User: How does a nanobody grip a surface rich in aspartate and glutamate, where charged groups already have water for company and only small patches are nonpolar? That is the problem on this DUF7344 domain-containing protein from Halorussus.

The target: MTEGTPAEENSAEVSVTFDLLANARRRGVLYAVKRDGAATVEELAERIAAWQAGAGAQQGEGDASPSPADVRTSLLHVHLPKLADAKVVDYDAHDGTVELAEAHDLDPYLRAAGESESPPSHLTRRTEPAD

The starting nanobody: QVQLVESGGGLVQAGGSLRLSCAASGRTPSVFVFGWFRQAPGKEREFVAAIRRRKGITYYADSVKGRFTISRDNAKNTVYLQMNSLKPEDTAVYYCAAKRYLRDDYDDPDEYDYWGQGTQVTVSS

Co-folded model of the target and the binder:
Amino acid sequence: MTEGTPAEENSAEVSVTFDLLANARRRGVLYAVKRDGAATVEELAERIAAWQAGAGAQQGEGDASPSPADVRTSLLHVHLPKLADAKVVDYDAHDGTVELAEAHDLDPYLRAAGESESPPSHLTRRTEPAD
Amino acid sequence: QVQLVESGGGLVQAGGSLRLSCAASGRTPSVFVFGWFRQAPGKEREFVAAIRRRKGITYYADSVKGRFTISRDNAKNTVYLQMNSLKPEDTAVYYCAAKRYLRDDYDDPDEYDYWGQGTQVTVSS
């Protein structure tokens, strides 16, 4: 018998980390909650949609940018469950809130990604949801 | 867009007890910390207690620890401050406040985004 060695466990954890960070919307969630400790799903959807719209406008693409509603749907059904399952966030579906989980340290990897893609201020800035 | 309304203030003799309430309305899921502050005449507003809305973790100023208890009822969007063993130096206007950010600055009034109008607590000797 052997359970995984420390080196094998570290390699598997690295692979999980890169899988979590492979998606821009998941990185957007993590940028926002790392700054503020928490956010609502509505705030995340608006901030991430604005970020992705800015990237599309810079590329000169037409109306390919996602709406906040599109982002919200993907957060609810795909990204927040995945982040919560990995214990990097605490997601409360009834309350519609996301908090940074204390036990999982993605900081070195997330910092490196943030340095490379320089998330804009509208992603990291809280705003009131529009009605 | 969160509104806070305090109630429960009044006159009480030293050694007595009083329970303050703070009813929150509006976009209440967007706030993550509730706090109580107080301001006596001629003094700066001071931290009393705070509670994290979701997890219920509490914080207290040293001057009230063991005598005051902060709690919340998330179903009613209401925060309470139970004040026991009251002293004349507890006399102040008590303010409920709410914070949009979940950071360690729970005792800094400048970090709170929403404030109630305050309720007077007077402790006579």

Advisor: Opposite charges attract, but pairing them sheds water, so placement matters. Every structure and binding outcome here comes from computation, with nothing measured. Numbering runs sequentially along each chain, without an antibody scheme. The baseline means the best design so far.

User: Is the candidate with lysine in place of Arg103, in CDR3, a poorer binder than the starting design?

Advisor: No, it is predicted to bind better, and becomes the baseline. The arginine forms a salt bridge with target Asp36. Lysine instead packs against Asp36, pairs with it backbone to backbone, and hydrogen-bonds to the backbone of target Lys34. Binder Arg100 and Asp104 also gain contacts with the target's tail. The slimmer side chain may let the loop sit closer.

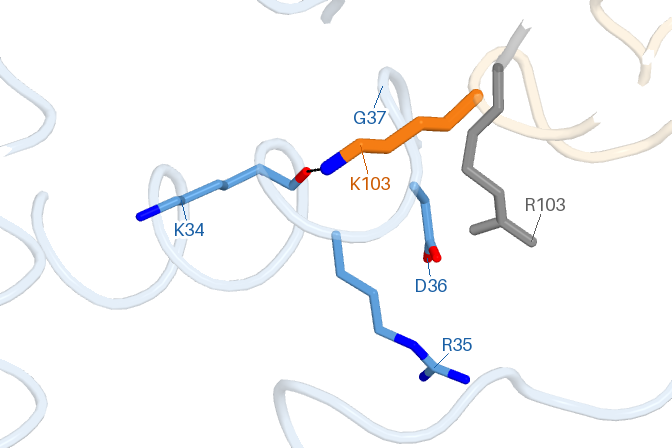
Lysine in place of Arg103 near target Lys34 and Asp36, with the old side chain gray, the new one orange and target residues blue. These views use one predicted model apiece and draw its polar contacts as dashes; only those that persist from model to model count as bonds in the text.

User: For tighter binding, is tryptophan in place of Tyr101, with glutamate in place of Asp113, worth synthesizing?

Advisor: No, it is expected to bind worse. In the baseline, Tyr101 lies against target Asp36 and Arg126 and hydrogen-bonds to the backbone of Thr127, while binder Asp113 touches target Pro129. The candidate has no reliable pose. The larger ring may not fit, but either mutation could be responsible.

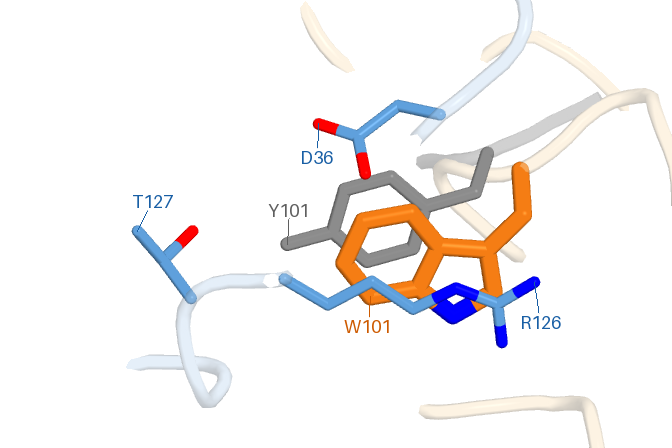
Tryptophan in place of Tyr101, with target Asp36, Arg126 and Thr127.

User: Is binding worse or better with glycine in place of Arg53, in CDR2?

Advisor: Far worse, by prediction. Arg53 makes a salt bridge to Asp95 in a target loop, and without it the nanobody cannot be placed with confidence. Glycine removes the charge and loosens the backbone, and both could contribute.

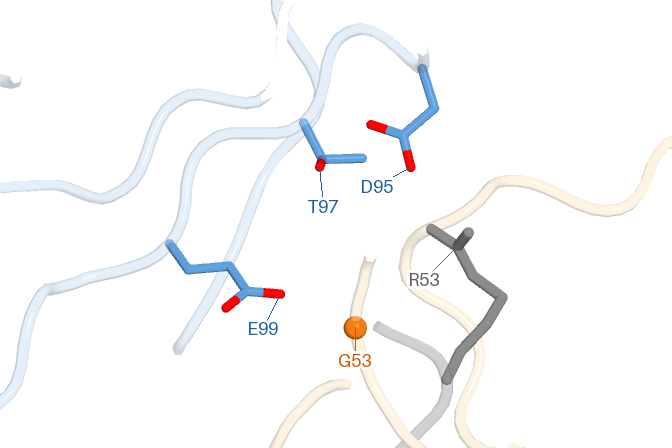
Glycine in place of Arg53, near target Asp95, Thr97 and Glu99.

User: Suppose asparagine were present in place of Phe32, in CDR1. Would this become a poorer binder?

Advisor: Yes, a much poorer one in the modelling. Phe32 rests on the target's strands at Ala38, Ala39, Thr97 and Glu99, and the candidate has no convincing pose. A small polar amide probably cannot cover those methyl and methylene groups as the ring does.

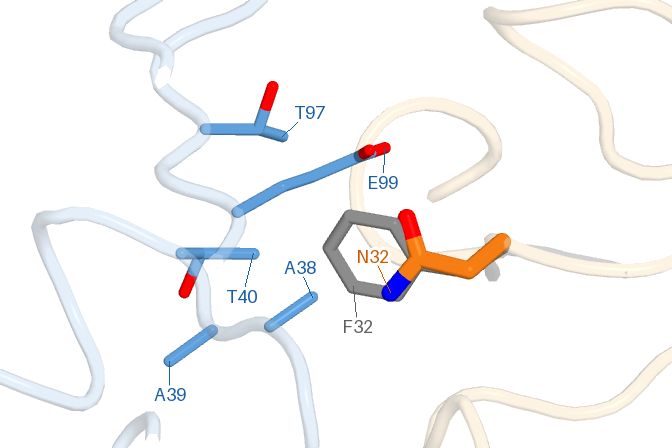
Asparagine in place of Phe32, laid onto the earlier design's pose beside target Ala38, Ala39, Thr97 and Glu99.

User: Is the candidate with lysine in place of Arg54, in CDR2, a poorer binder than the baseline?

Advisor: No, its predicted binding is better, and it is carried forward. Both residues pack against target Asp92 and Glu99. Arginine forms salt bridges with that same pair, whereas lysine bridges Asp92 and Asp95. Its compact charged tip may fit this acidic cluster better.

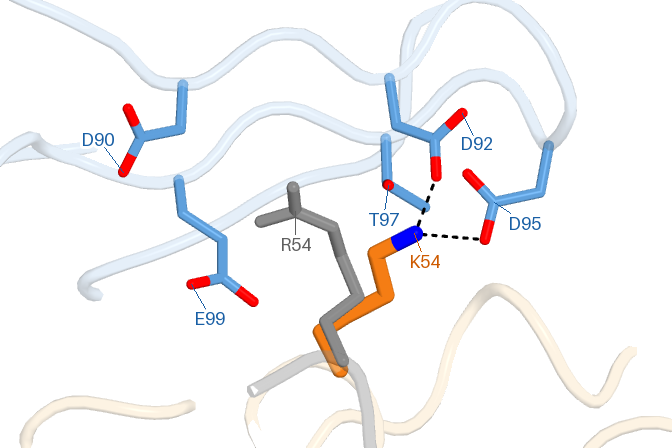
Lysine in place of Arg54, among target Asp92, Asp95 and Glu99.

User: Would arginine in place of Lys55, with isoleucine in place of Asp113, be worth making for tighter binding?

Advisor: No, the prediction is weaker binding. Arginine keeps the lysine's salt bridge to target Asp90 and adds another to Glu99. Position 113 has no lasting target contact before or after, though binder Tyr114 leaves target Pro129 and Lys103 gains packing on target Gly37. These contacts do not clearly explain the decline; an extra salt bridge guarantees nothing.

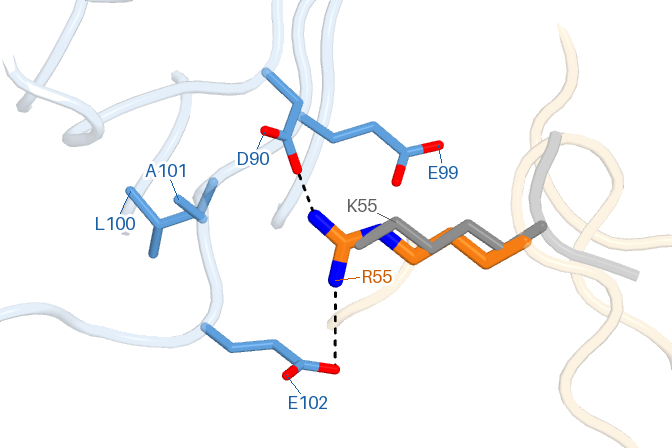
Arginine in place of Lys55, near target Asp90 and Glu99.

User: Is binding worse or better with aspartate in place of Pro29 and serine in place of Lys103?

Advisor: It is computed to be far worse, with no dependable pose. Pro29 only grazes target Thr40, Asp95 and Thr97, but an aspartate there could repel Asp95. Serine has little side chain to lay against target Asp36 as Lys103 does. Either could explain the loss.

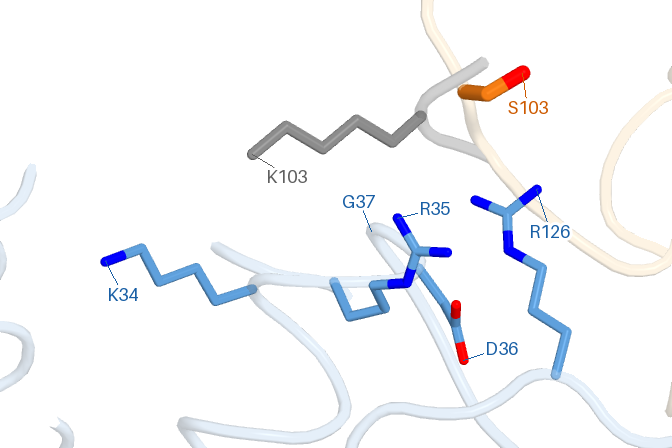
Serine in place of Lys103, laid onto the earlier design's pose near target Lys34 and Asp36.

User: Suppose we had leucine in place of Lys54. Would the nanobody bind more poorly?

Advisor: Yes, much more poorly, as predicted. Leucine still touches target Glu99, but loses the packing on Asp92 and the salt bridges to Asp92 and Asp95. Since arginine and lysine both outperform it, this position appears to need positive charge.

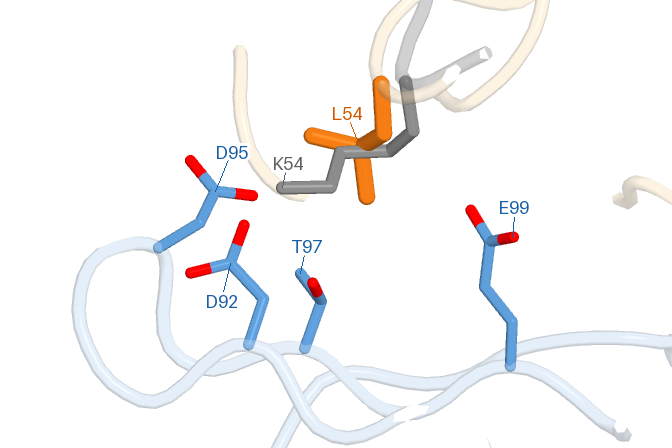
Leucine in place of Lys54, with target Asp92, Asp95 and Glu99.

User: Is the candidate with aspartate in place of Ser30 and tryptophan in place of Leu102 a poorer binder?

Advisor: Yes, it is modelled as far poorer, and its pose is uncertain. Binder Leu102 pairs its backbone with target Asp36 and packs against Gly37, Ala38 and Glu99, where tryptophan may be too bulky. Ser30 brushes target Thr40 and Glu43, so aspartate there may also meet a like charge.

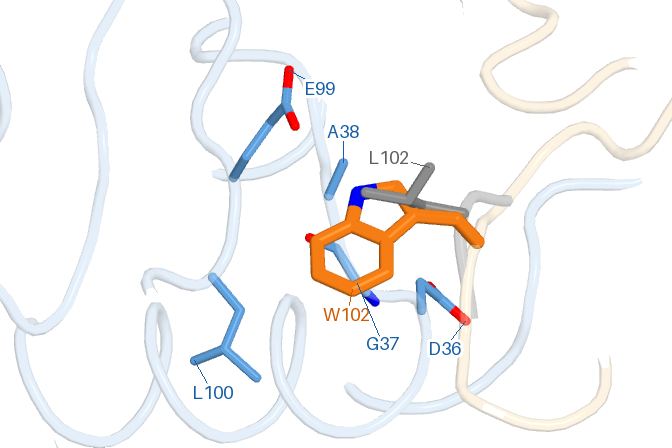
Tryptophan in place of Leu102, beside target Asp36, Gly37, Ala38 and Glu99.

User: Is leucine in place of Arg27, with proline in place of Ser30, worth synthesizing for a tighter grip?

Advisor: No, it is expected to bind far worse. Arg27 has a salt bridge to target Glu42, while leucine finds no stable partner. Proline packs on target Thr40 and Thr97, more firmly than serine, but binder Tyr114 loses target Pro129. The missing charge or a stiffened CDR1 may outweigh the new packing.

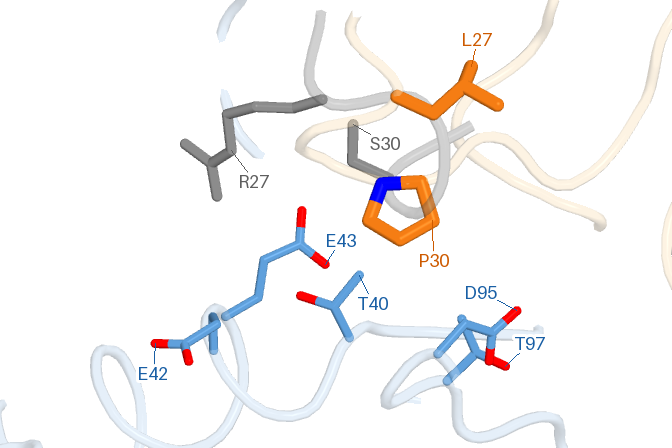
Proline in place of Ser30 and leucine in place of Arg27, near target Thr40, Glu42 and Thr97.

User: Is binding worse or better with lysine in place of Tyr101 and asparagine in place of Asp113?

Advisor: Better, the prediction says, and both mutations join the baseline. Lysine keeps the tyrosine's packing on target Asp36 and adds a salt bridge to it, despite target Arg35 nearby. The tyrosine's contacts with target Arg126 and Thr127 go, as do links to them from binder Arg100, Asp104 and Glu111. Position 113 stays clear of the target. Both mutations make the binder more positive, which plausibly suits this surface, but their shares cannot be separated.

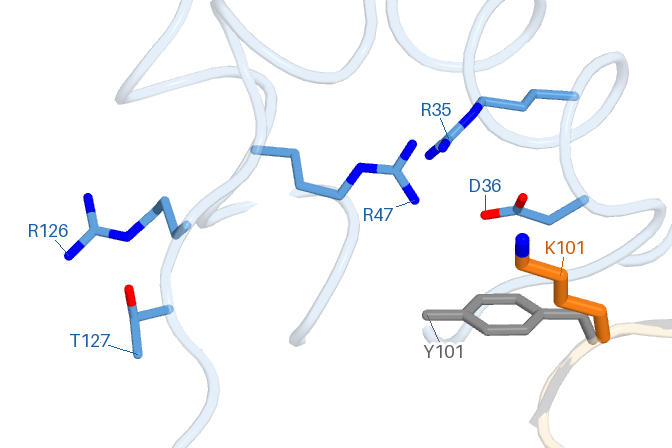
Lysine in place of Tyr101, with target Arg35, Asp36, Arg126 and Thr127.

User: Suppose tyrosine were present in place of Arg100, and histidine in place of Leu102. Would this become a poorer binder?

Advisor: Yes, far poorer by prediction, with no trustworthy pose. Binder Arg100 forms salt bridges with target Glu43 and Glu128, which tyrosine cannot replace. Histidine also puts a polar ring where leucine meets target Gly37, Ala38 and Glu99. Both are plausible causes.

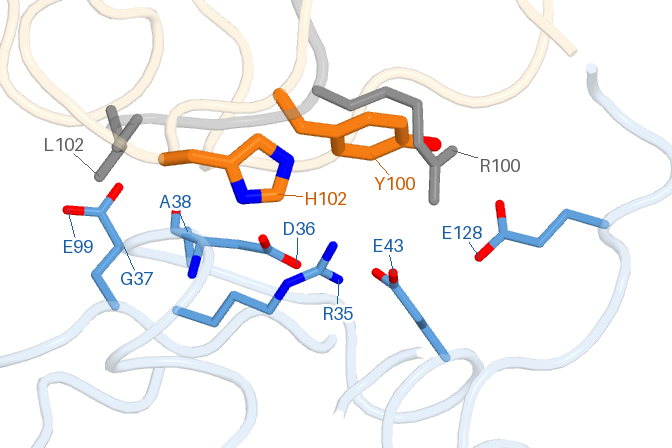
Histidine in place of Leu102 and tyrosine in place of Arg100, laid onto the earlier design's pose near target Asp36, Glu43 and Glu128.

User: Is the candidate with methionine in place of Leu102 a poorer binder than the baseline?

Advisor: Yes, it is predicted to be poorer. Methionine keeps leucine's backbone bond to target Asp36 and its packing on Gly37, Ala38 and Glu99. Elsewhere, salt bridges disappear from binder Arg52 to target Glu102 and from binder Arg100 to target Glu43. The longer side chain may shift the binder slightly.

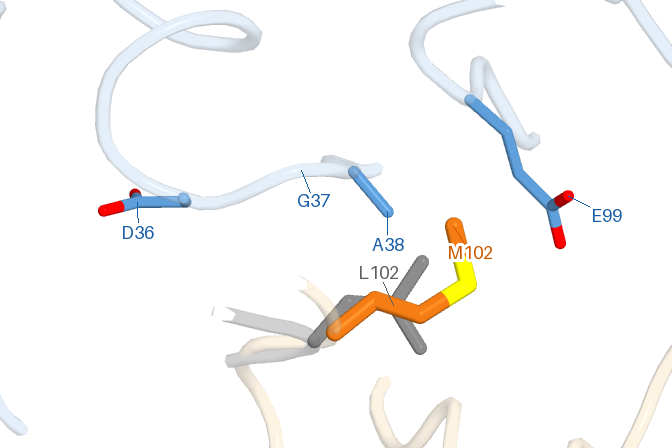
Methionine in place of Leu102, against target Gly37, Ala38 and Glu99.

User: For tighter binding, should I synthesize asparagine in place of Pro29 with tryptophan in place of Lys103?

Advisor: Probably not; predicted binding is about unchanged, so the baseline stays. Asparagine trades proline's packing on target Asp95 for a hydrogen bond to its backbone. Tryptophan gives up lysine's hydrogen bonds but spreads over target Lys34, Asp36, Gly37 and Leu100. Binder Arg100 gains a backbone bond with target Arg126, while binder Arg52 loses target Glu102. The gains and losses seem to cancel.

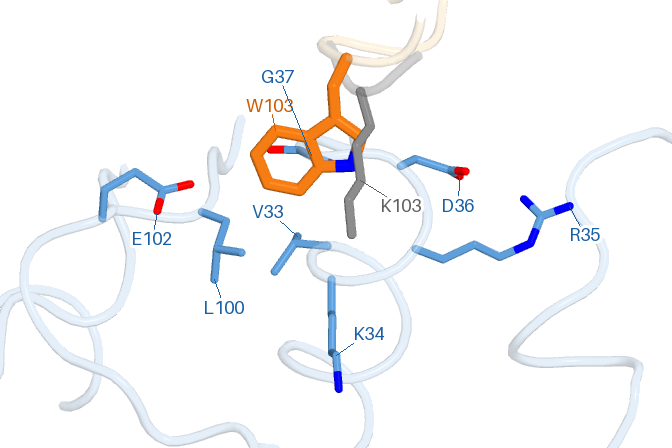
Tryptophan in place of Lys103, with target Lys34, Asp36, Gly37 and Leu100.

User: Is binding worse or better with asparagine in place of Leu102 and valine in place of Tyr114?

Advisor: Far worse in the computation. Asparagine keeps the backbone bond to target Asp36 and the contact with Gly37, and hydrogen-bonds to Glu99, but no longer packs on Ala38 or Glu99. Binder Lys103 loses its backbone bond to Asp36. Neither residue at 114 holds the target, though the mutation there could disturb CDR3 from within.

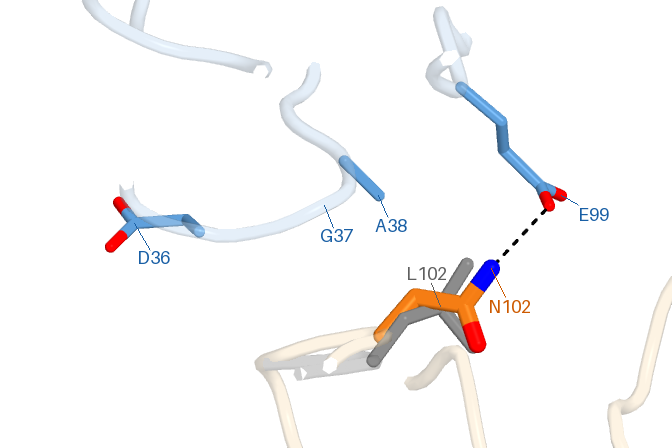
Asparagine in place of Leu102, near target Asp36, Gly37 and Glu99.

User: Suppose lysine stood in place of Arg27, and isoleucine in place of Ser30. Would binding be poorer?

Advisor: Yes, predicted binding falls. Arg27 now only skims target Glu42, and lysine makes no lasting contact. Isoleucine packs on target Thr40 and Thr97, where serine just brushes Thr40, but binder Pro29 loses target Asp95 and binder Arg52 loses target Glu102. Added bulk may displace its neighbors, although the lysine could also matter.

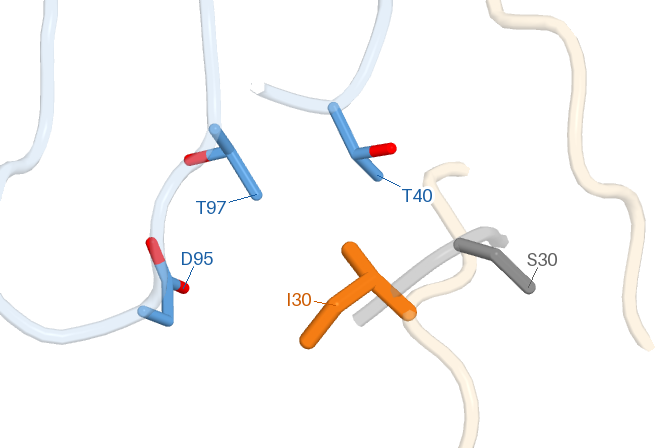
Isoleucine in place of Ser30, beside target Thr40, Asp95 and Thr97.

User: Is the candidate with threonine in place of Leu102 and glycine in place of Asp104 a poorer binder?

Advisor: No, it is predicted to bind better, and both mutations are kept. Threonine retains the backbone bond to target Asp36 but gives up leucine's packing on Gly37, Ala38 and Glu99. Binder Lys103 now packs on Gly37, while binder Arg52 loses target Glu102. Position 104 has no stable target contact either way. Glycine may help by removing a negative charge or freeing the loop, but neither mutation can be credited alone.

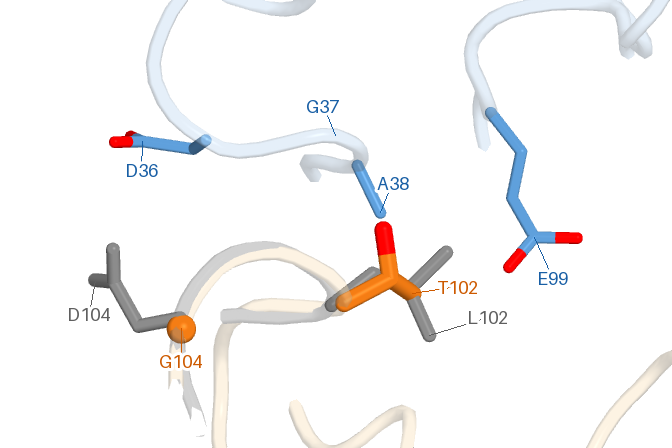
Threonine in place of Leu102 and glycine in place of Asp104, near target Asp36, Gly37 and Ala38.

User: Which design is best overall, and what does this target want?

Advisor: That last candidate, with a confidently modelled interface and far better predicted binding than the start. It carries Lys54, Lys101, Thr102, Lys103, Gly104 and Asn113.

Its sequence: QVQLVESGGGLVQAGGSLRLSCAASGRTPSVFVFGWFRQAPGKEREFVAAIRRKKGITYYADSVKGRFTISRDNAKNTVYLQMNSLKPEDTAVYYCAAKRKTKGDYDDPDEYNYWGQGTQVTVSS

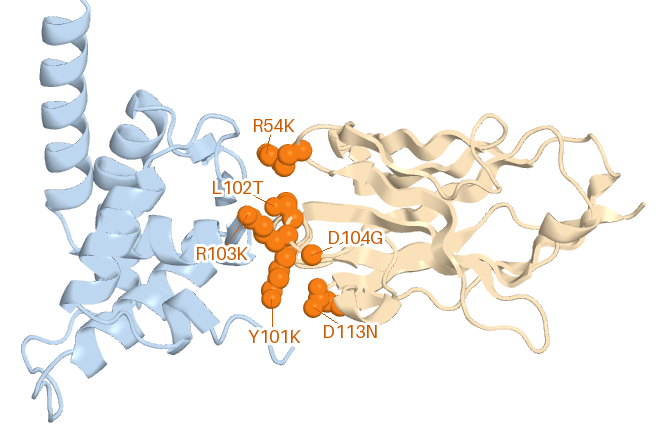
The final complex, with the target pale blue, the binder pale orange and side chains that differ from the start as orange spheres.

The predictions favor positive side chains facing the target's carboxylates. In CDR2, binder Arg52 meets target Glu99, Arg53 meets Asp95, Lys54 meets Asp92 and Asp95, and Lys55 meets Asp90. In CDR3, binder Arg100 meets target Glu43 and Lys101 meets Asp36. Lysine is preferred to arginine at binder positions 54 and 103.

They also favor the ring of binder Phe32 on the target's Ala38, Ala39 and Thr97 patch, and backbone pairing from binder positions 102 and 103 to target Asp36. Position 102 accepts leucine, or threonine alongside Gly104.

They argue against removing the charge at 53 or 54, a small polar residue at 32, or methionine at 102. Rings at 102, acidic residues at 29 or 30, and extra bulk at 30 also look unfavorable, though these appear only alongside other mutations.